# A nanobody at the tyrosine and strand of an FeS cluster biogenesis protein

A lone tyrosine marks this binding site, accompanied by a leucine-bearing strand and loops rich in glutamate. The target is an FeS cluster biogenesis domain-containing protein from Bacillales, possibly a single domain of it, and the binder is a 116-residue nanobody. No assay stands behind what follows: structures and outcomes alike are computed.

Target sequence: MEIEITKAASEKIAEKIKSDTGYLKLKYDTEGTGCVLNGVPILWYVEAAEEEDKLIETNDRPILVETSKTVFYDKKLKIDFSESARTFQLKSPGQTINGRMNFKNMVK

Starting nanobody: EVKLVESGGGLVQPGGSLRLSCAASGSTSSIYRMGWYRQTPGKQRDLVADIFIKGSTKYGDSVKGRFTISRDNTKNTVYLQMNSLKPEDTAVYYCYGLILNSGIYWGQGTQVTVSS

Co-folded model of the target and the binder:
Amino acid sequence: MEIEITKAASEKIAEKIKSDTGYLKLKYDTEGTGCVLNGVPILWYVEAAEEEDKLIETNDRPILVETSKTVFYDKKLKIDFSESARTFQLKSPGQTINGRMNFKNMVK
Amino acid sequence: EVKLVESGGGLVQPGGSLRLSCAASGSTSSIYRMGWYRQTPGKQRDLVADIFIKGSTKYGDSVKGRFTISRDNTKNTVYLQMNSLKPEDTAVYYCYGLILNSGIYWGQGTQVTVSS
């Protein structure tokens, strides 16, 4: 799995976290669907890695991904920020996986 | 493949000091963070201290000012200097490491007992 973080996304993440003590995480949220096949990617900033997390090296800061959820993503991913939509986006070659990806800072 | 080996635990009197070490071995390209959690029976693991590969540190509130974490990136080793030890510091101390392009790894734990 390869993950790229665009300059726009990197700068926006830095604005939102204020502190470099946590971990960026690509969370596959299934709570709203009740079905693992219909999860929604969310960008989290968390205090600690979980046992199932894999730390993926990127062109920017590394990012945690749930190992059990990697099957629901493409091999190549891009995390971008749309200035016009004022939101994060998760993309793969030829498609937008989540055009309005939420960001949640869980580090106090 | 990756192994974390802790050392330095033991029995110490209140007010005393201990120094814990944790060495990572195996296929380790870059350790993003290393640190220590501790656990008493029946409770969750609590953060004691960790250190980022670029040097920033984080401490649990109950150990700030008494414990100091340091690292030697050339040896993939982290050290925890524990001063002014108190009975409530009694726990099993677990080393952990978060490794780039891999995941989280835990040591087997080392017992620290603070008692007169």
């Amino acid at each position: 799995m390869e993950i790229e973080i665009t300059k726009a996304a990197s700068e926006k993440i830095a604005e939102k976290i204020k502190s470099d003590t946590g971990y960026l995480k690509l969370k596959y949220d299934t709570e709203g669907t009740g079905c693992v096949l219909n999860g929604v990617p969310i960008l989290w900033y968390v205090e600690a890695a979980e046992e199932e997390d894999k730390l993926i090296e990127t062109n920017d800061r590394p990012i945690l991904v749930e190992t059990s959820k990697t099957v629901f993503y493409d091999k190549k991913l891009k995390i971008d920020f749309s200035e016009s939509a004022r939101t994060f986006q998760l993309k793969s070659p030829g498609q937008t996986i989540n055009g309005r990806m939420n960001f949640k800072n869980m580090v106090k | 493949e990756v192994k974390l080996v802790e050392s330095g635990g033991g029995l110490v009197q209140p007010g005393g000091s201990l120094r814990l070490s944790c060495a990572a071995s195996g296929s380790t390209s870059s350790i993003y963070r290393m640190g220590w959690y501790r656990q008493t029976p029946g409770k969750q693991r609590d953060l004691v201290a960790d250190i980022f590969i670029k040097g920033s540190t984080k401490y649990g509130d109950s150990v700030k000012g008494r414990f100091t974490i340091s690292r030697d990136n050339t040896k993939n080793t982290v050290y925890l200097q524990m001063n002014s030890l108190k009975p409530e510091d009694t726990a099993v101390y677990y080393c952990y490491g978060l490794i780039l392009n891999s995941g989280i790894y835990w040591g087997q734990g080392t017992q620290v007992t603070v008692s007169s």

Residues are numbered sequentially along each chain, not by an antibody scheme. Every change is made in the binder, and each design is compared with its parent, the best design so far.

## CDR1 and the target's Tyr23

In CDR1, Tyr32 rests against the target's Tyr23, Leu55 and Pro62, while Arg33 lies against target Tyr23 and hydrogen-bonds to the backbone of target Thr21. Does Tyr32Ile/Arg33Pro strengthen binding?

No, predicted binding gets weaker, and the parent stays. The design has no reliable placement on the target. Isoleucine gives up a broad ring, and proline restricts the backbone and cannot donate hydrogen bonds. Either could be responsible.

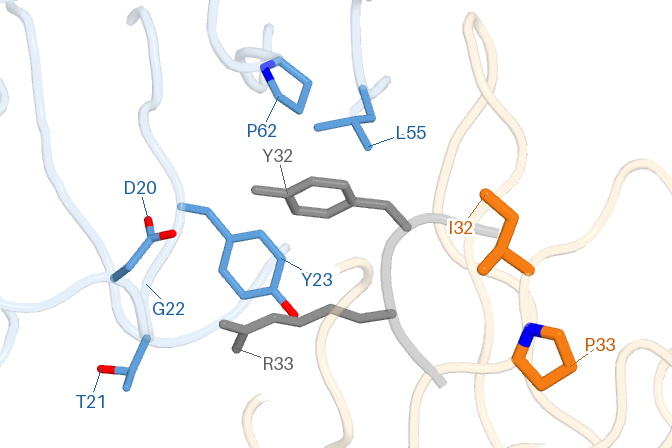
Tyr32Ile/Arg33Pro is laid onto the earlier design's pose near target Thr21, Tyr23, Leu55 and Pro62, with old side chains gray, new ones orange and target residues blue. Dashes in these pictures mark polar contacts in a single prediction; a bond that most other predictions lack is treated as absent in the text.

What does Arg33Lys alone do to the interaction, given the arginine's contacts with the target's Thr21 and Tyr23?

It is predicted to loosen the interaction and is dropped. The binding position becomes uncertain. Lysine keeps the charge and much of the length, but perhaps takes up room without reproducing the hydrogen bonding of arginine's flat tip.

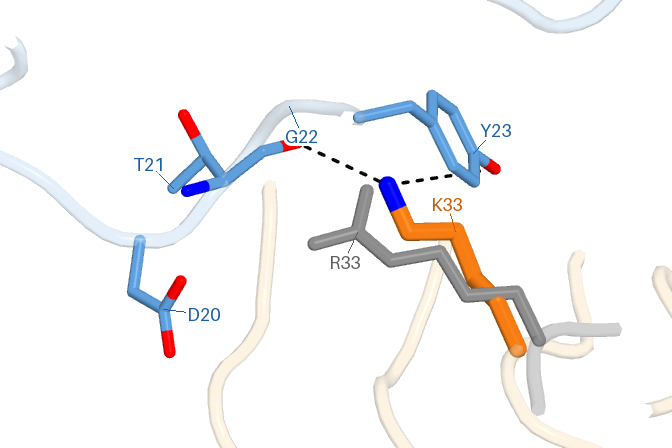
Arg33Lys is shown with target Asp20, Thr21, Gly22 and Tyr23.

## CDR3 and the strand through the target's Leu55

In CDR3, Leu98 sits among the target's Tyr23, Ala49 and Leu55, and Ile104 leans on target Glu51. Would swapping the parent for Leu98Ser/Ile104Met improve our hit?

No, the prediction is a setback, with no trustworthy pose. Small, polar serine probably covers this nonpolar patch poorly, though the flexible methionine may share the blame.

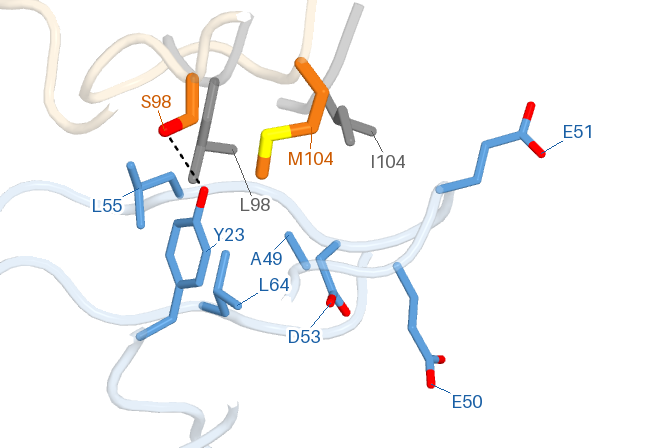
Leu98Ser/Ile104Met is shown with target Tyr23, Ala49, Glu51 and Leu55.

Leu100 touches the target's Leu55 and Pro62, and Ile104 still meets target Glu51. As we decide what to keep, should Leu100Val/Ile104Phe bind worse than the parent?

Yes, it is expected to bind far worse, and we set it aside. The model cannot settle on a complex. Both side chains remain hydrophobic, so shape may be the trouble: valine has less reach, and phenylalanine needs more space.

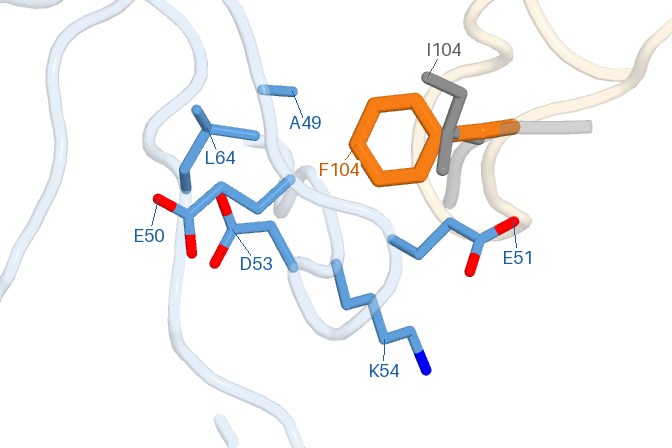
Ile104Phe is shown with target Ala49, Glu50, Glu51 and Asp53.

Ile99 only grazes the target's Leu55, whereas Ser102 forms a backbone-to-backbone hydrogen bond with it. Is binding lost with Ile99Val/Ser102Gly?

No, predicted binding improves, and this design becomes the parent. Val99 still grazes target Leu55, and Gly102 keeps the backbone bond, so these contacts do not explain the gain. Glycine might let the loop turn more comfortably, but neither change is tested alone.

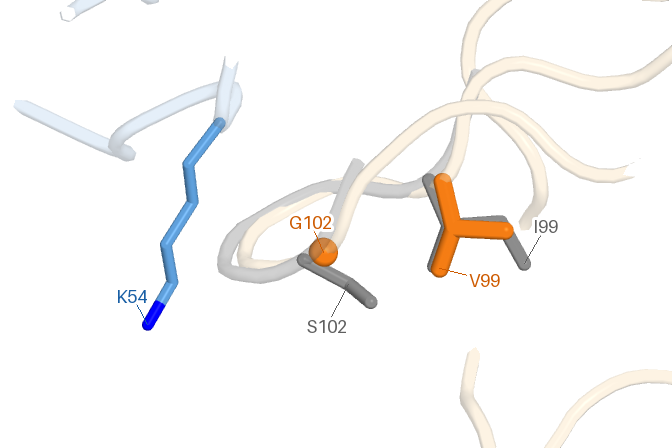
Ile99Val/Ser102Gly is shown with target Lys54.

Asn101 pairs its backbone with that of the target's Leu55 and hydrogen-bonds to both the backbone and side chain of target Glu57. Does Asn101His strengthen binding?

No, computed binding gets much weaker, and the parent stands. No dependable pose emerges. Histidine can form hydrogen bonds too, but its larger ring probably cannot put them where the compact amide does.

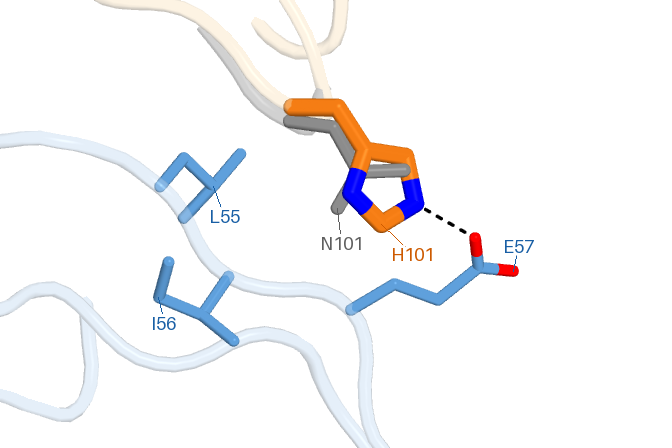
Asn101His is shown with target Leu55, Ile56 and Glu57.

Ser56, in CDR2, has no lasting contact with the target, unlike Asn101 with its bonds to target Leu55 and Glu57. What does Ser56Pro/Asn101His do to the interaction?

It loosens the modelled interaction greatly, again leaving the placement unresolved. The histidine alone already causes a large loss, so we learn little about the proline except that it offers no rescue.

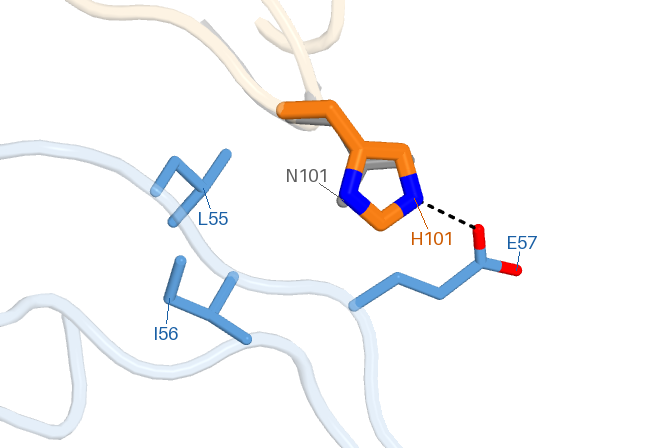
Asn101His, from the paired design, is shown with target Leu55, Ile56 and Glu57.

Leu98 still lies against the target's Tyr23, Ala49 and Leu55. Would swapping the parent for Leu98Pro improve our hit?

No, it is a large predicted setback, and the model finds no convincing way to dock it. Proline is nonpolar, but its ring folds back onto the backbone. It probably fails to reach across the patch and may also distort CDR3.

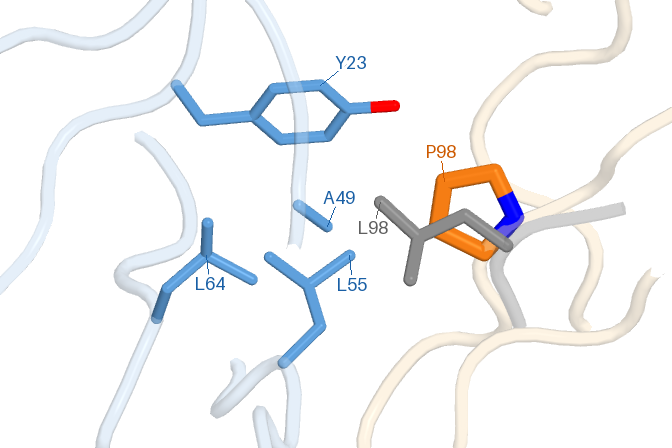
Leu98Pro is shown with target Tyr23, Ala49, Leu55 and Leu64.

Gly103 brushes the target's Asp53, and in the current parent Ile104 rests on target Ala49 and Glu50. In choosing what to keep, should we expect Gly103Lys/Ile104Asn to bind worse than the parent?

Yes, far worse by prediction, so it is discarded. Its pose is uncertain. Lysine might seem suited to this acidic neighborhood, but replacing glycine may strain the loop, and asparagine gives up isoleucine's nonpolar surface. The two effects cannot be separated.

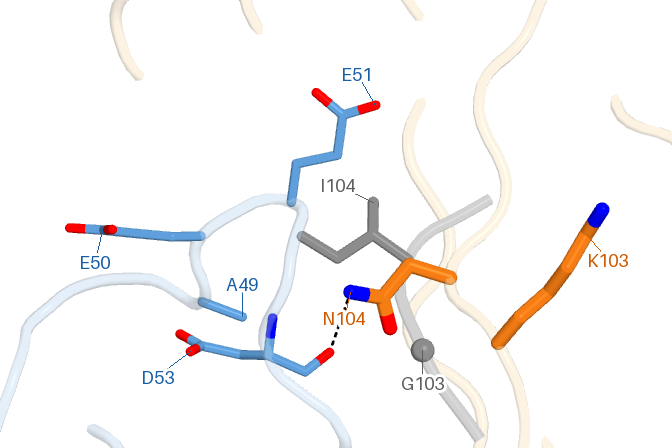
Gly103Lys/Ile104Asn is shown with target Ala49, Glu50, Glu51 and Asp53.

Is binding lost with Leu98Lys, which again replaces the leucine touching the target's Tyr23, Ala49 and Leu55?

Yes, predicted binding declines sharply, and no credible complex forms. Lysine has ample reach, but it lacks leucine's branched shape and brings a charge that is probably costly to bury here. Leucine stays.

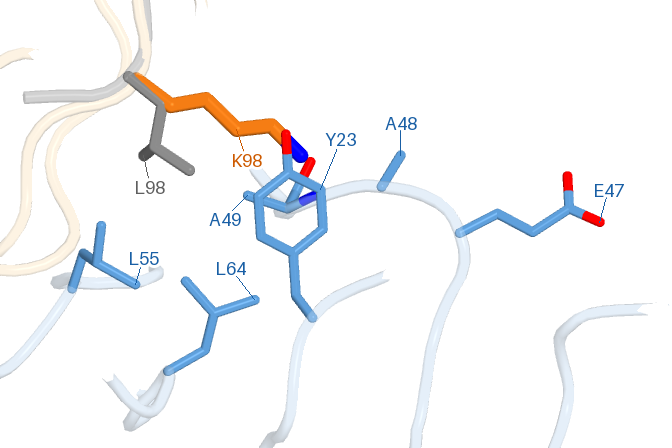
Leu98Lys is laid onto the earlier design's pose near target Tyr23, Ala49, Leu55 and Leu64.

## CDR1, CDR2 and the loop at the target's Thr21

Ser30, in CDR1, makes no steady contact, while Phe52, in CDR2, lies against the target's Thr21. Does Ser30Arg/Phe52Leu strengthen binding?

Yes, it strengthens predicted binding, and both changes pass into the new parent. Arg30 forms a salt bridge with target Glu57, Leu52 makes no steady contact, and the binder's Lys58 gains a hydrogen bond to the backbone of target Glu47. The new charge pair may help, or the smaller residue at 52 may let CDR2 settle differently.

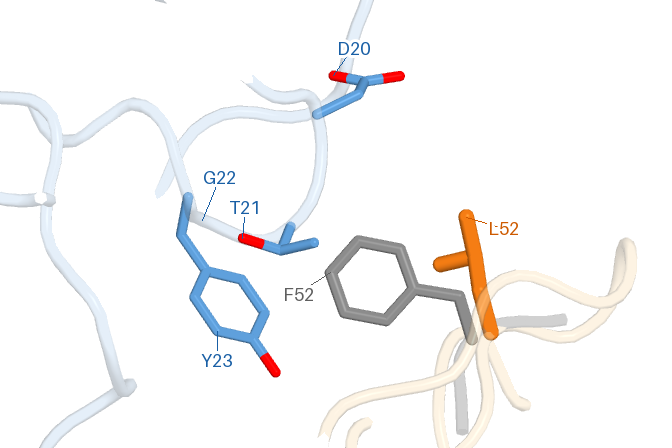
Phe52Leu is shown with target Asp20, Thr21, Gly22 and Tyr23.

In this parent, Arg33 hydrogen-bonds to the target's Tyr23 and Thr21 backbone, and also lies against that tyrosine. What does Arg33Ala do to the interaction?

It tightens the predicted interaction greatly, making this design the parent. Ala33 still touches target Tyr23, and although the arginine's hydrogen bonds are gone, the binder's Asp50 now bonds to the tyrosine. Removing a long side chain plausibly clears the way for that pairing. Lysine, tried in an earlier parent, would have freed little room, and proline came with backbone constraints and a second change.

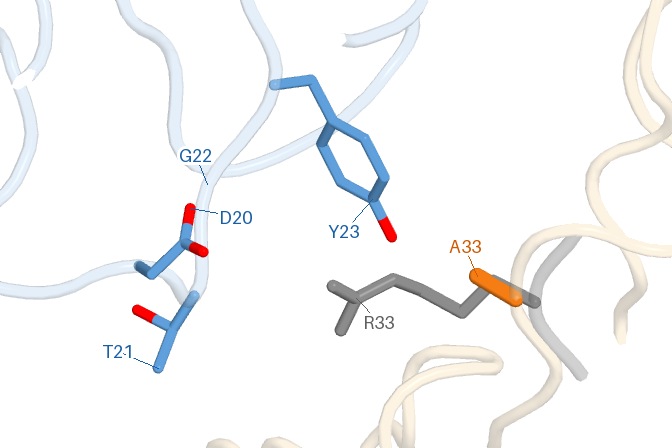
Arg33Ala is shown with target Asp20, Thr21, Gly22 and Tyr23.

Lys58 now lies along the target's Thr21 and Glu47, hydrogen-bonding to the backbone of each. Leu100 touches target Leu55, Glu57 and Pro62. Would swapping the parent for Lys58Tyr/Leu100Ala improve our hit?

No, the model predicts a severe setback, so the parent is kept. Tyr58 touches and hydrogen-bonds to target Glu47 but lets go of Thr21. Ala100 reaches only target Glu57, against which the binder's Asn101 now also rests. Losing the link between two target loops, the cover over Leu55 and Pro62, or both, likely explains the drop.

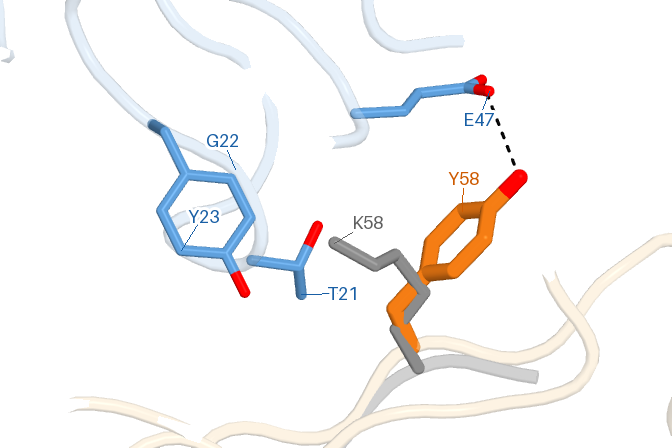
Lys58Tyr is shown with target Thr21, Gly22, Tyr23 and Glu47.

## The nonpolar patch and its edges

Leu98 now contacts the target's Leu64 as well as Tyr23, Ala49 and Leu55, while Leu100 spans target Leu55, Glu57 and Pro62. As we sort our designs, should Leu98Asn/Leu100Phe bind worse than the parent?

Yes, it is predicted to bind much worse and is not kept. Asn98 retains only target Leu55, while Phe100 holds target Glu57 and Pro62 but misses Leu55. The binder's Leu52 comes to touch target Thr21, and Asn101 loses its bond to the side chain of target Glu57. The pair appears to leave the patch poorly covered and to disturb the hydrogen bonding beside it.

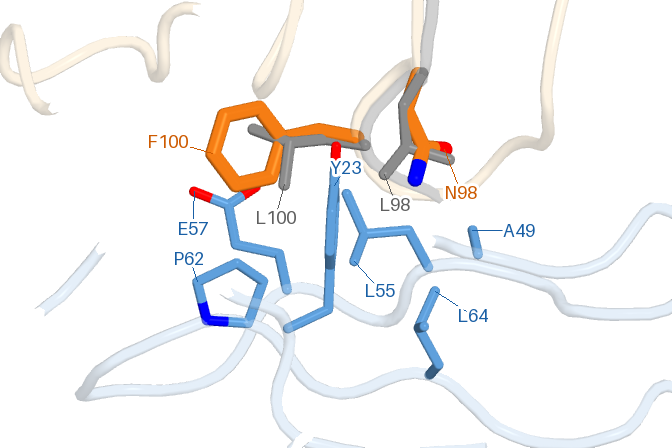
Leu98Asn/Leu100Phe is shown with target Tyr23, Ala49, Leu55, Glu57, Pro62 and Leu64.

Tyr32 meets the target's Tyr23, Leu55 and Pro62, close to where Leu98 meets target Tyr23, Ala49, Leu55 and Leu64. Is binding lost with Tyr32Phe/Leu98Tyr?

Yes, computed binding declines steeply, and the parent remains. Phe32 keeps the same partners. Tyr98 touches target Tyr23 and Ala49 and hydrogen-bonds to the Ala49 backbone, but loses both target leucines. The binder's Ile104 also parts from target Glu50, and its Trp106 no longer bonds to target Glu51. This suggests that the bulky ring at 98 displaces CDR3, though the change at 32 is not isolated.

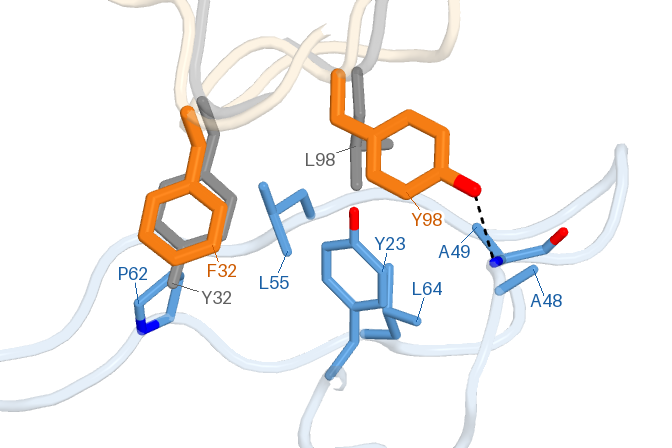
Tyr32Phe/Leu98Tyr is shown with target Tyr23, Ala49, Leu55, Pro62 and Leu64.

Lys58 bonds to the backbones of the target's Thr21 and Glu47, and Asn101 bonds to target Leu55 and Glu57. Does Lys58Asn/Asn101Phe strengthen binding?

No, predicted binding gets far weaker, with no reliable pose. Asparagine at 58 may be too short to bridge the loops, and phenylalanine's side chain at 101 cannot hydrogen-bond. The earlier histidine result makes position 101 a likely contributor without clearing position 58.

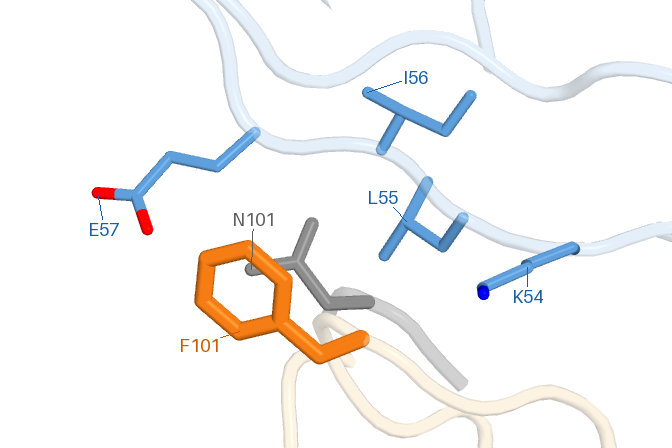
Asn101Phe is shown with target Lys54, Leu55, Ile56 and Glu57.

## What this target wants from a binder

The best design carries Ser30Arg/Arg33Ala/Phe52Leu/Ile99Val/Ser102Gly. It is predicted to bind far better than the starting nanobody, with a confidently modelled interface.

Final nanobody: EVKLVESGGGLVQPGGSLRLSCAASGSTSRIYAMGWYRQTPGKQRDLVADILIKGSTKYGDSVKGRFTISRDNTKNTVYLQMNSLKPEDTAVYYCYGLVLNGGIYWGQGTQVTVSS

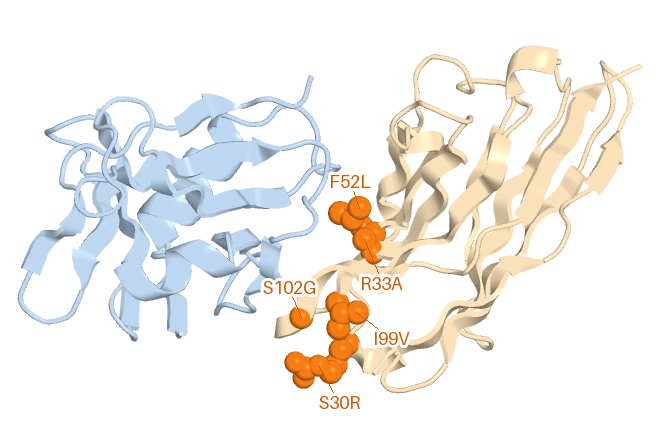
The whole final complex is shown with the target pale blue, the binder pale orange and side chains that differ from the start as orange spheres.

The predictions favor closely fitted nonpolar cover over the target's Tyr23, Ala49, Leu55, Pro62 and Leu64, supplied by the binder's Leu98, Leu100 and aromatic residue at 32. Proline and lysine at 98 each fare badly alone. The other replacements at 98, and all those at 32 and 100, lose in paired designs, so the evidence against them is less direct.

Along the target's strand, they favor backbone pairing of Asn101 and Gly102 with target Leu55, with the compact amide at 101 engaging target Glu57. Beside target Tyr23, they favor a small residue at 33, which appears to leave room for the binder's Asp50.

At the edges, the preferred design has Lys58 bridging target Thr21 and Glu47, Ile104 against target Ala49 and Glu50, and framework Trp106 bonded to target Glu51. Arg30, Leu52, Val99 and Gly102 arrive in pairs, so none earns individual credit, and the Arg30 salt bridge is not among the final contacts.

The predictions argue against rings at 101, long positive side chains at 33, and charge, proline or a poorly matched shape at 98. An added hydrogen bond does not appear to make up for lost cover over the nonpolar patch.